# Recognition of a Psychroflexus DUF4843 protein by a minibinder

The target, a DUF4843 domain-containing protein from Psychroflexus (possibly one domain of it): MKHISRLIVLLLLTSPFISCDDYEDFEEDRDTVVGFSRVLGSSNVNLDPGDSRDKTAVVFVSDVSNSERSFGIEIDTEENEITTDNFTFDSQVIIPANERTAEITITVTNNSLPIESQRIAIKIVNSPNYVTGGNAGLNSRTR

The starting design, a 93-residue minibinder: QKKRLRMDIYYAKDVDRDDPKVRRVIRQFRRQIREYFGNSEVEVFVLPEETDDYYDLTAIVARKKEGGITYFQIDYRMNKKGESELSIEEFKN

Modelled complex:
């Protein structure tokens, strides 16, 4: 009986503290992380021959700077399947001072899109000055 | 060693941090992150965004362990019924 009562009291006492965020401070500086926000949802761009469509991708950084920051964007050669005559993208993103996100544009044009849906994939250029986070991509085919 | 989840929430410029729907999404996300990272020491950066059909979050978790800091990117989506999906990807420097 006493052991059961003590257990019940301990569970009740710890439950409110578990539901509240109880954090320990990081003492070490964190790396900057730069990546694409991955919106879970449809990323299909299916076009008739000669048609174009713009898509927006969001870049984030995990910290804030008093100066604007510029990051390079390149093709993810491991994941990209579509030939570069079919898309363009901003090769640089600028995160404004005191902000954490910015947008870039990917323009898909059906010059030679495949019959099967295939991947357009881009990534942040790697650098020793930051950790590279998630990549961006969309699926595309000719209709 | 003390076990806890630290969550530093950094809102995109357009996000209303006092919106009850945003607070609900953050609360449910925090619960799922605690389930996944549990007894780890972590720090979370969260960018909530709302679309017509979904609430989306992108977060960076920094977890301190021996040998340095491990980073995770988390993508979280909740529909208007409260059903959610979570994707977690680990990165190392």

The site on the target combined an acidic loop (D21–D31, including aromatic Y23 and F26), strand residues such as V33, F60, V131 and G133, and flanking loops bearing S37, R38 and R100. The binder met it mainly with four β-strands.

All structures and binding changes described here are computational predictions, not experimental observations. Each step mutated the best binder so far, called the parent.

## 1. R77→S

The mutation R77→S was computed to be roughly neutral, and the parent was kept. On the binder's fourth strand, arginine had lain against target L40 and hydrogen-bonded to its backbone. In a shifted pose, serine bonded to target R38 instead, perhaps offsetting the loss.

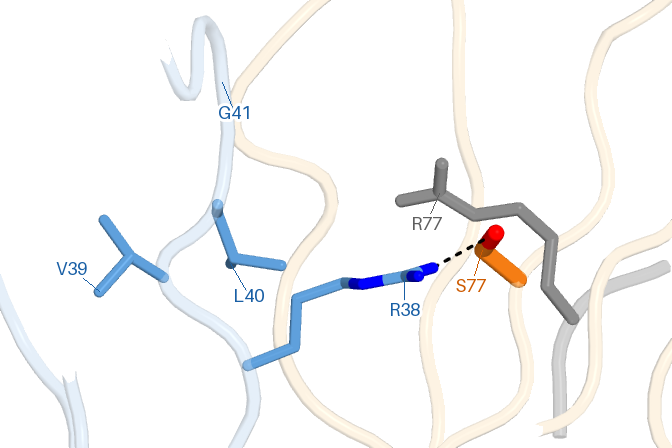
R77→S near target R38 and L40, with the old side chain gray, the new one orange and target residues blue. Here and below, any dashes link polar atoms that lie close in one sampled model; the discussion ignores those that don't recur across predictions.

## 2. Q73→I

Q73→I was computed to be unfavorable. This fourth-strand glutamine had hydrogen-bonded to the target backbone at F36 and G134 while resting on F60. Isoleucine, which has no polar side-chain atoms, lay against target R38 instead as the pose moved. Giving up both the bonds and the F60 contact probably explained the cost.

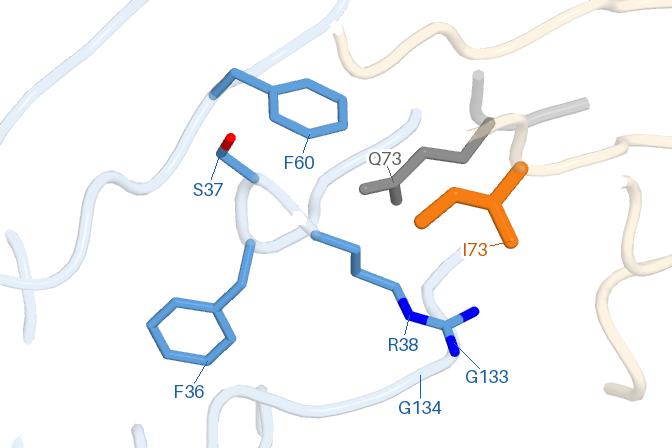
Q73→I among target F36, R38, F60 and G134.

## 3. E43→I/I60→T

The pair E43→I/I60→T gave an unfavorable prediction. On the second strand, E43 had formed a salt bridge with target R30 and touched F26; isoleucine met only S62. On the third, threonine kept target V33 but lost F60. The pose also shifted, and neither mutation could be blamed separately.

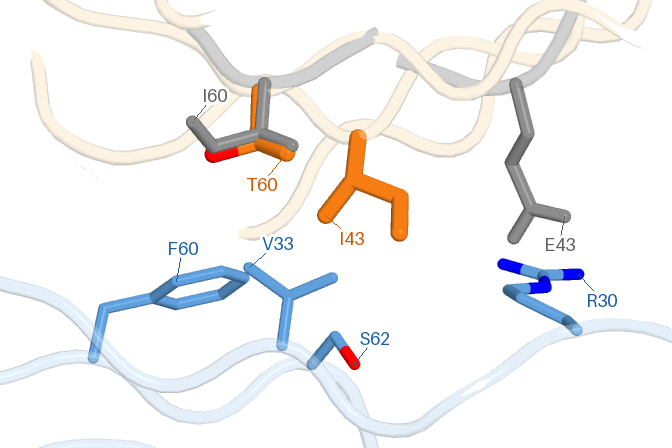
E43→I/I60→T near target R30, V33, F60 and S62, with the old binder overlaid on the new pose.

## 4. E41→P

E41→P was computed to be favorable and became the parent. The loop glutamate had sat close to target E24, whereas proline only grazed E24 and F26, so relief of charge repulsion was a likely cause. Binder K64 also gained a salt bridge to target E28, and binder I69 reached target F26, although binder K2 lost its bridge to target D22.

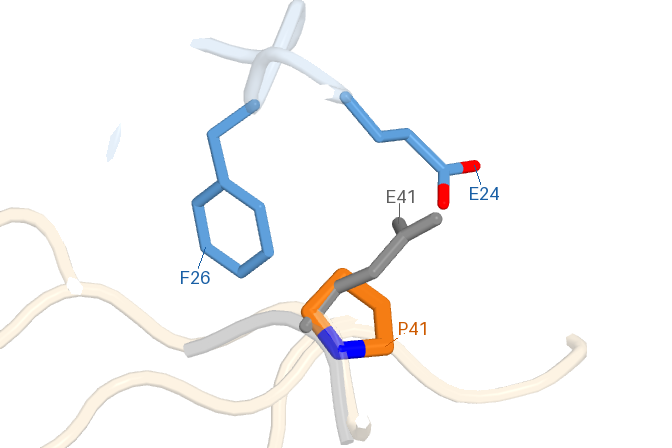
E41→P beside target E24 and F26.

## 5. K3→G/Q73→L/S87→E

For K3→G/Q73→L/S87→E, the computed effect was unfavorable. Glycine gave up the loop lysine's contact with target E24. Leucine stayed on target F60 but could not make glutamine's backbone hydrogen bonds, and binder position 87 had no lasting contact in either form. Either loss might have mattered.

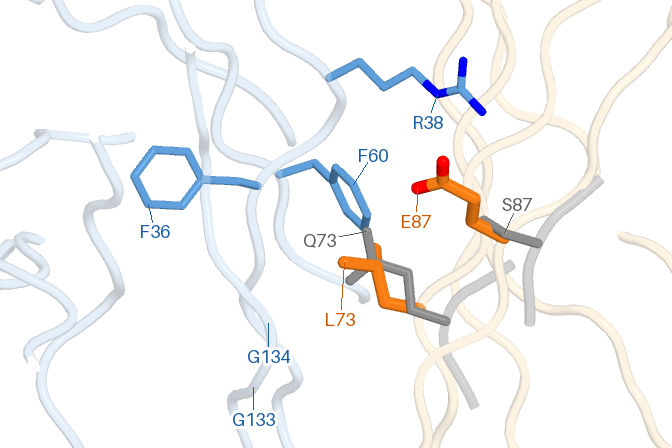
Q73→L/S87→E, with target F36, R38, F60 and G134.

## 6. K13→N/F45→Y/Q73→N

The combination K13→N/F45→Y/Q73→N was computed to be strongly unfavorable. Binder position 13 stayed clear of the target. On the second strand, tyrosine kept target S62 but lost R100, while asparagine at 73, shorter than glutamine, lost the backbone bonds and target F60. The pose shifted, bringing binder D8 near the like-charged target D25, so several defects may have added up.

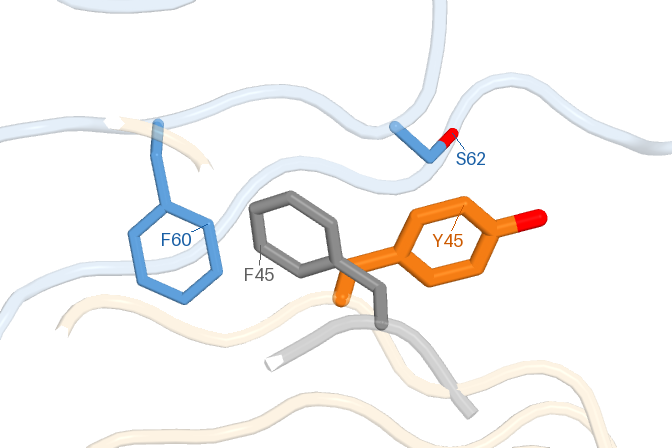
F45→Y near target F60 and S62, with the old binder overlaid on the new pose.

## 7. R4→I/Y71→R/E85→D

R4→I/Y71→R/E85→D carried a large computed penalty. Binder positions 4 and 85 had little or no contact, making fourth-strand Y71 the main suspect. It had hydrogen-bonded to both the side chain and backbone of target D31 while lying against V33 and V131. Arginine formed a salt bridge to D31 but left both valines, suggesting that charge pairing could not replace the ring's fit.

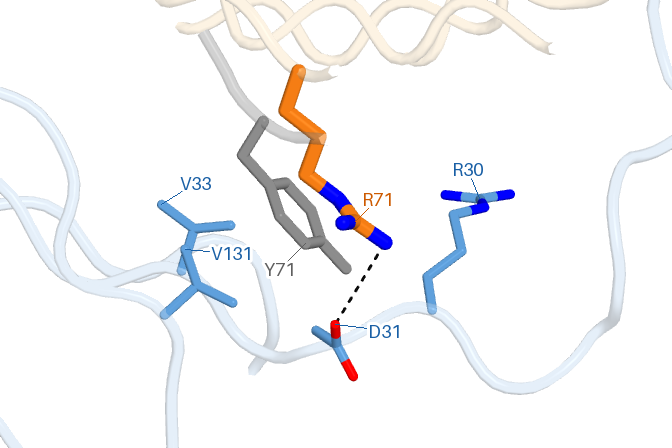
Y71→R with target D31, V33 and V131.

## 8. R6→E/T58→K/K64→P

With R6→E/T58→K/K64→P, the prediction was strongly unfavorable. No reliable pose emerged, so only the parent's contacts offered clues. Binder T58 had fitted against target S37 and F60, where lysine might be too long. Proline removed the lysine that paired with target E28 and may have distorted the third strand, while E6 put an acid where arginine had skirted target D25.

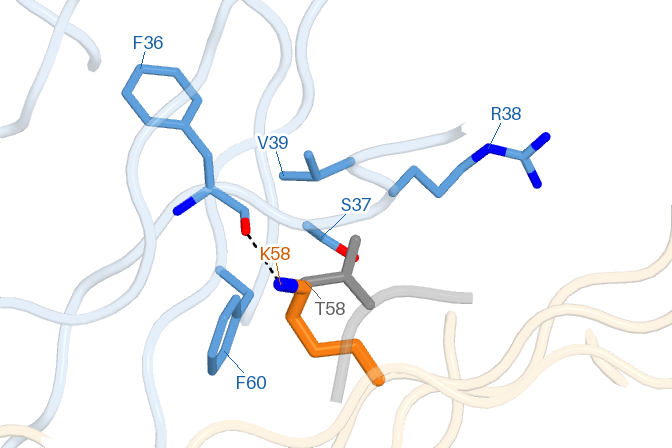
T58→K with target S37, R38 and F60.

## 9. Y10→I/F45→M

Y10→I/F45→M was computed to be unfavorable. First-strand Y10 had rested on target R100, but isoleucine merely brushed E27 in an altered pose. Methionine kept target S62 and R100 and added F60. Aromatic rings often pair well with arginine, and removing two beside R100 may have outweighed that addition.

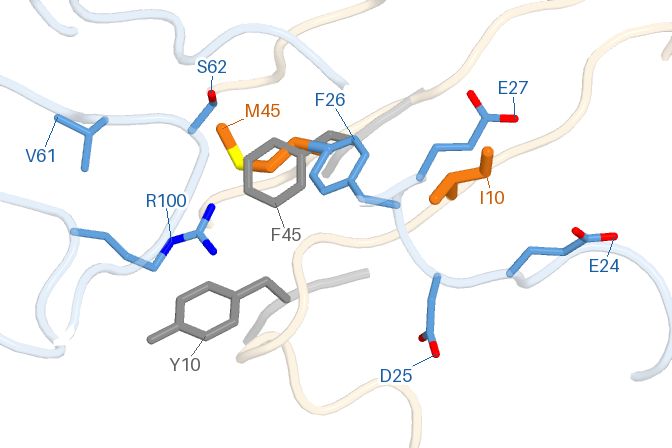
Y10→I/F45→M near target E27, S62 and R100, with the old binder overlaid on the new pose.

## 10. A12→V/F91→L

The loop mutations A12→V/F91→L were computed to be favorable, and both were carried forward. Valine came just within reach of target T101, where alanine had made no lasting contact. Leucine retained target V131 and G133 but gave up phenylalanine's contact with V33. These small differences did not explain the gain.

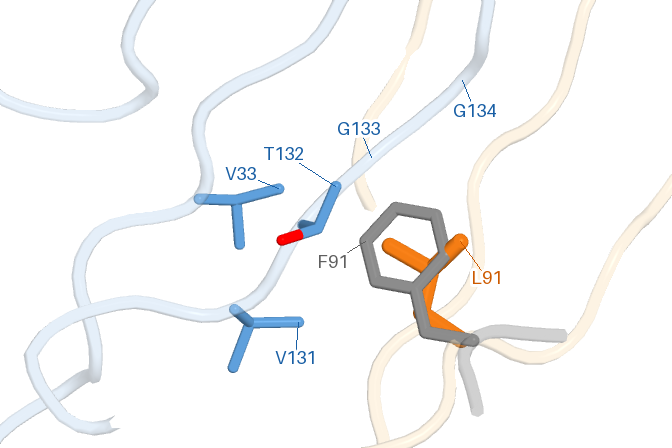
F91→L near target V33, V131 and G133.

## 11. I60→T/Q73→L/D75→Y

A favorable change was computed for I60→T/Q73→L/D75→Y, which became the parent. Threonine held both target V33 and F60 this time. Leucine lost glutamine's hydrogen bonds but lay on target F60 and G133. Along the same strand, D75 had only leaned on target R38; tyrosine covered S37 as well and bonded to the F36 backbone.

I60→T and Q73→L had each appeared in an unfavorable combination. Tyrosine may have compensated for them here, but its contribution was not isolated.

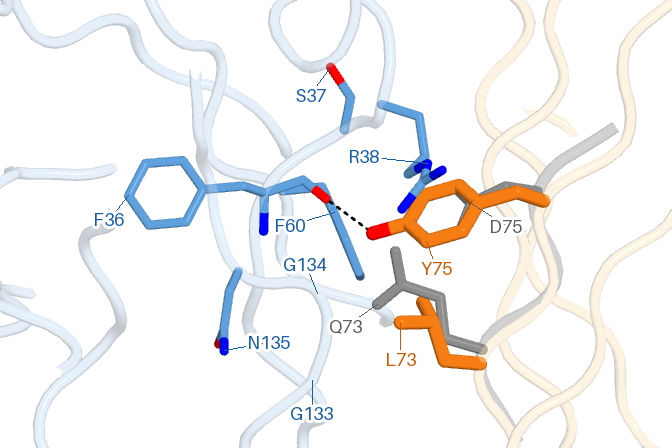
Q73→L/D75→Y among target F36, S37, R38, F60 and G133.

## 12. R6→E/D56→P/A62→V

R6→E/D56→P/A62→V was computed to be highly unfavorable. First-strand R6 had by now settled against target Y23 and formed a salt bridge with D25; glutamate lost both. On the third strand, proline gained target V39 and valine gained F26 and R30, but the pose moved. Charge reversal beside the acidic loop was a plausible cause, as was proline's disruption of a strand.

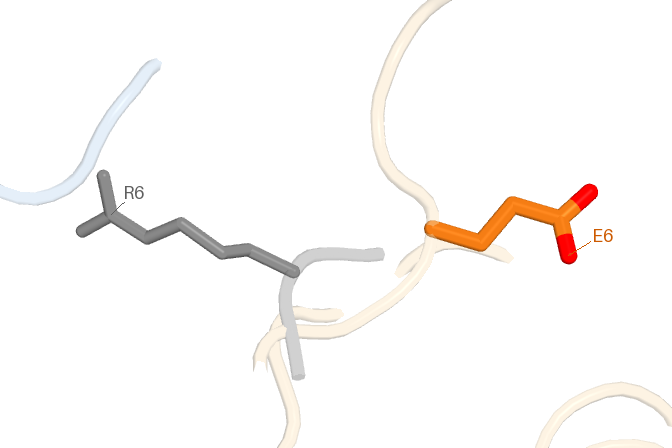
R6→E with the old binder overlaid on the new pose and no target residue near enough to draw.

## 13. K3→N

K3→N left predicted binding essentially unchanged, and the parent was retained. Lysine had touched target D22, whereas asparagine only skimmed Y23 and E24. This contact near the binder's N-terminus apparently contributed little.

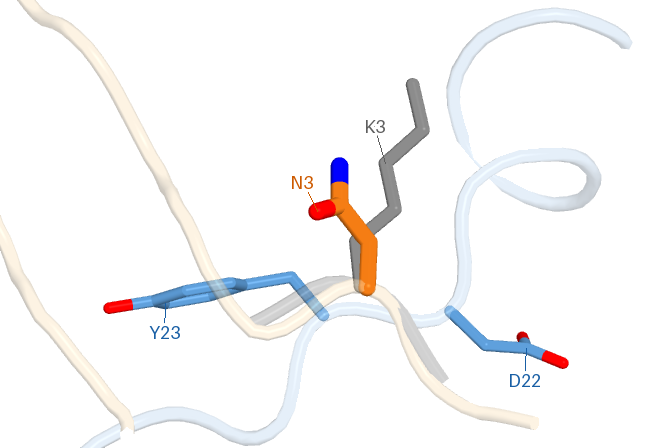
K3→N beside target D22 and Y23.

## 14. Y75→F/N93→Q

The computed effect of Y75→F/N93→Q was neutral, so neither was adopted. Phenylalanine stayed on target R38 but lost S37 and the bond to F36, while the terminal glutamine only grazed the region around target V131. Either tyrosine's hydroxyl was dispensable, or a new hydrogen bond from binder R77 to target S42 made up for it.

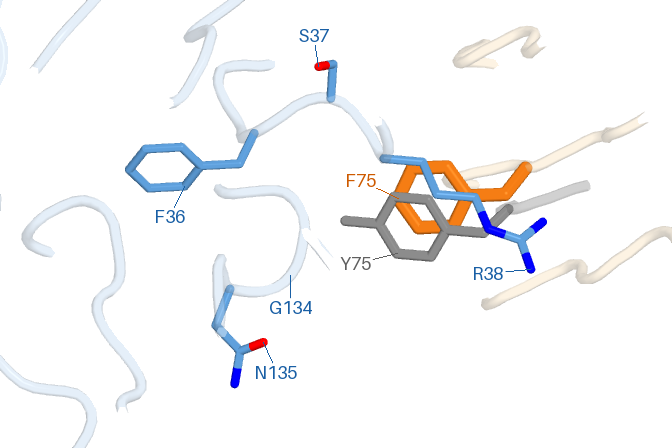
Y75→F near target F36, S37 and R38.

## 15. D8→Q/Y10→N

On the first strand, D8→Q/Y10→N was computed to be unfavorable. In the parent, D8 had formed a salt bridge with target R100, and Y10 had lain across R100 and T101. Glutamine met target Y23 instead, and asparagine found no stable partner. Losing both the acid and the ring at R100 was the likely cost.

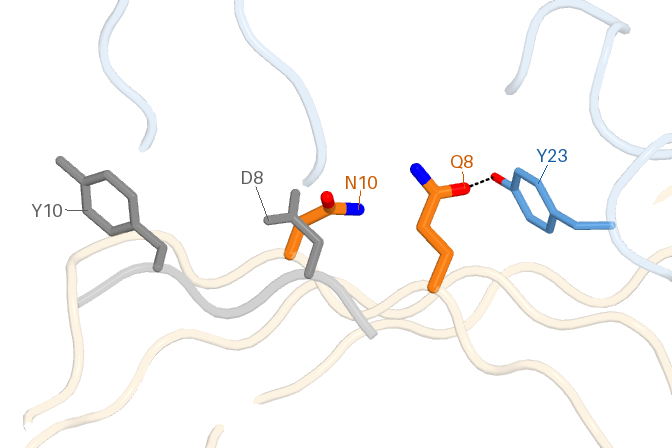
D8→Q/Y10→N with target Y23, the old binder overlaid on the new pose.

## 16. P41→W/T58→D/I69→W

The prediction for P41→W/T58→D/I69→W was unfavorable. Aspartate preserved threonine's contacts and added a hydrogen bond to target S37. W41 reached target F26 and R30, while fourth-strand W69 bonded to the D29 backbone but lost isoleucine's contacts with F26 and E28. The pose shifted and binder E43 left target F26, hinting that two bulky rings crowded the acidic loop.

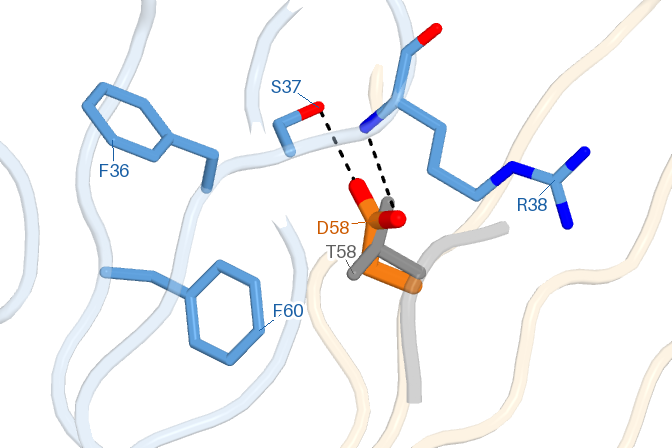
T58→D near target S37, R38 and F60.

## 17. F45→Y

Alone, F45→Y was computed to be unfavorable. Phenylalanine had touched target F60, S62 and R100; tyrosine kept the last two but lost F60. The added hydroxyl gained no hydrogen bond and may have been costly to bury, which would also fit step 6.

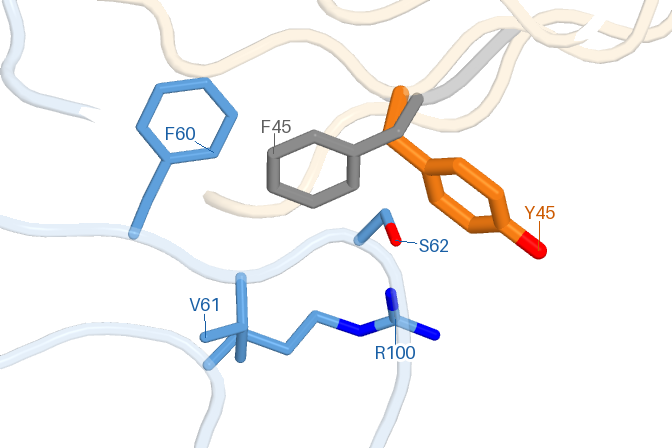
F45→Y among target F60, S62 and R100.

## 18. E43→H/L47→R/Y71→I

E43→H/L47→R/Y71→I was computed to be severely unfavorable, and no dependable pose was found. The mutations removed the acid that paired with target R30, the second-strand leucine on T101 and the tyrosine bonded to D31. Arginine may also have brought positive charge too near target R100. Their separate effects remained unknown.

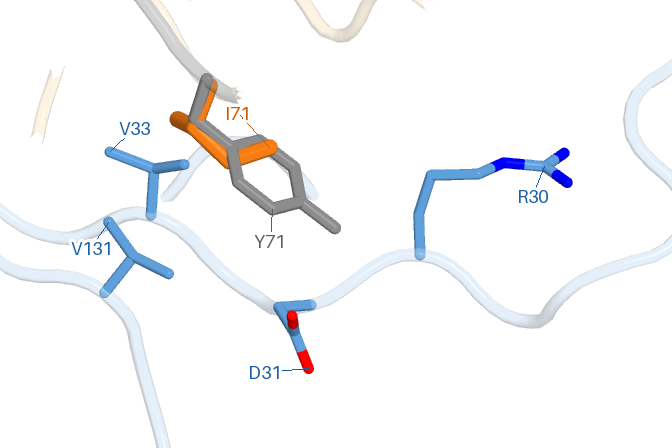
Y71→I with target D31, V33 and V131, the variant overlaid on the parent's pose.

## The resulting design and the target's preferences

The best design overall came from step 11: QKKRLRMDIYYVKDVDRDDPKVRRVIRQFRRQIREYFGNSPVEVFVLPEETDDYYDLTATVARKKEGGITYFLIYYRMNKKGESELSIEELKN

It carried A12→V/E41→P/I60→T/Q73→L/D75→Y/F91→L. Its predicted binding was far more favorable than that of the start, and its interface was modelled with confidence.

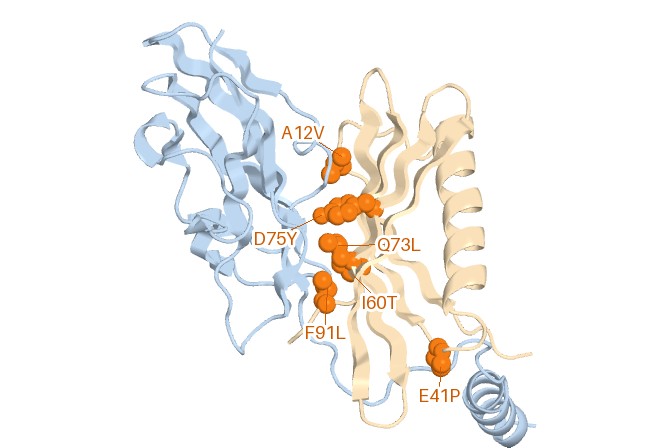
The final complex, with the target pale blue, the binder pale orange and side chains that differ from the start as orange spheres.

Along the target's acidic loop, the predictions favored charge matched position by position: binder R6 for target D25, K64 for E28 and E43 for R30, with uncharged proline at binder 41 near target E24. Tyrosine at binder 71 suited the junction of target D31 with V33 and V131. Around target R100, they favored an acid at binder 8 and aromatic rings at 10 and 45, specifically phenylalanine at 45, with L47 against target T101.

Target F60 was best served by binder T58, T60 and L73, accompanied by an aromatic residue at 75 against target R38, while binder L91 covered target V131 and G133. Binder positions 3 and 77 appeared tolerant.

The predictions disfavored isoleucine at binder 73 and tyrosine at 45, each tested alone. Less certainly, because the mutations came in groups, they argued against an acid at 6, replacing Y71 or Y10, prolines in the third strand, and paired tryptophans beside the target's acidic loop.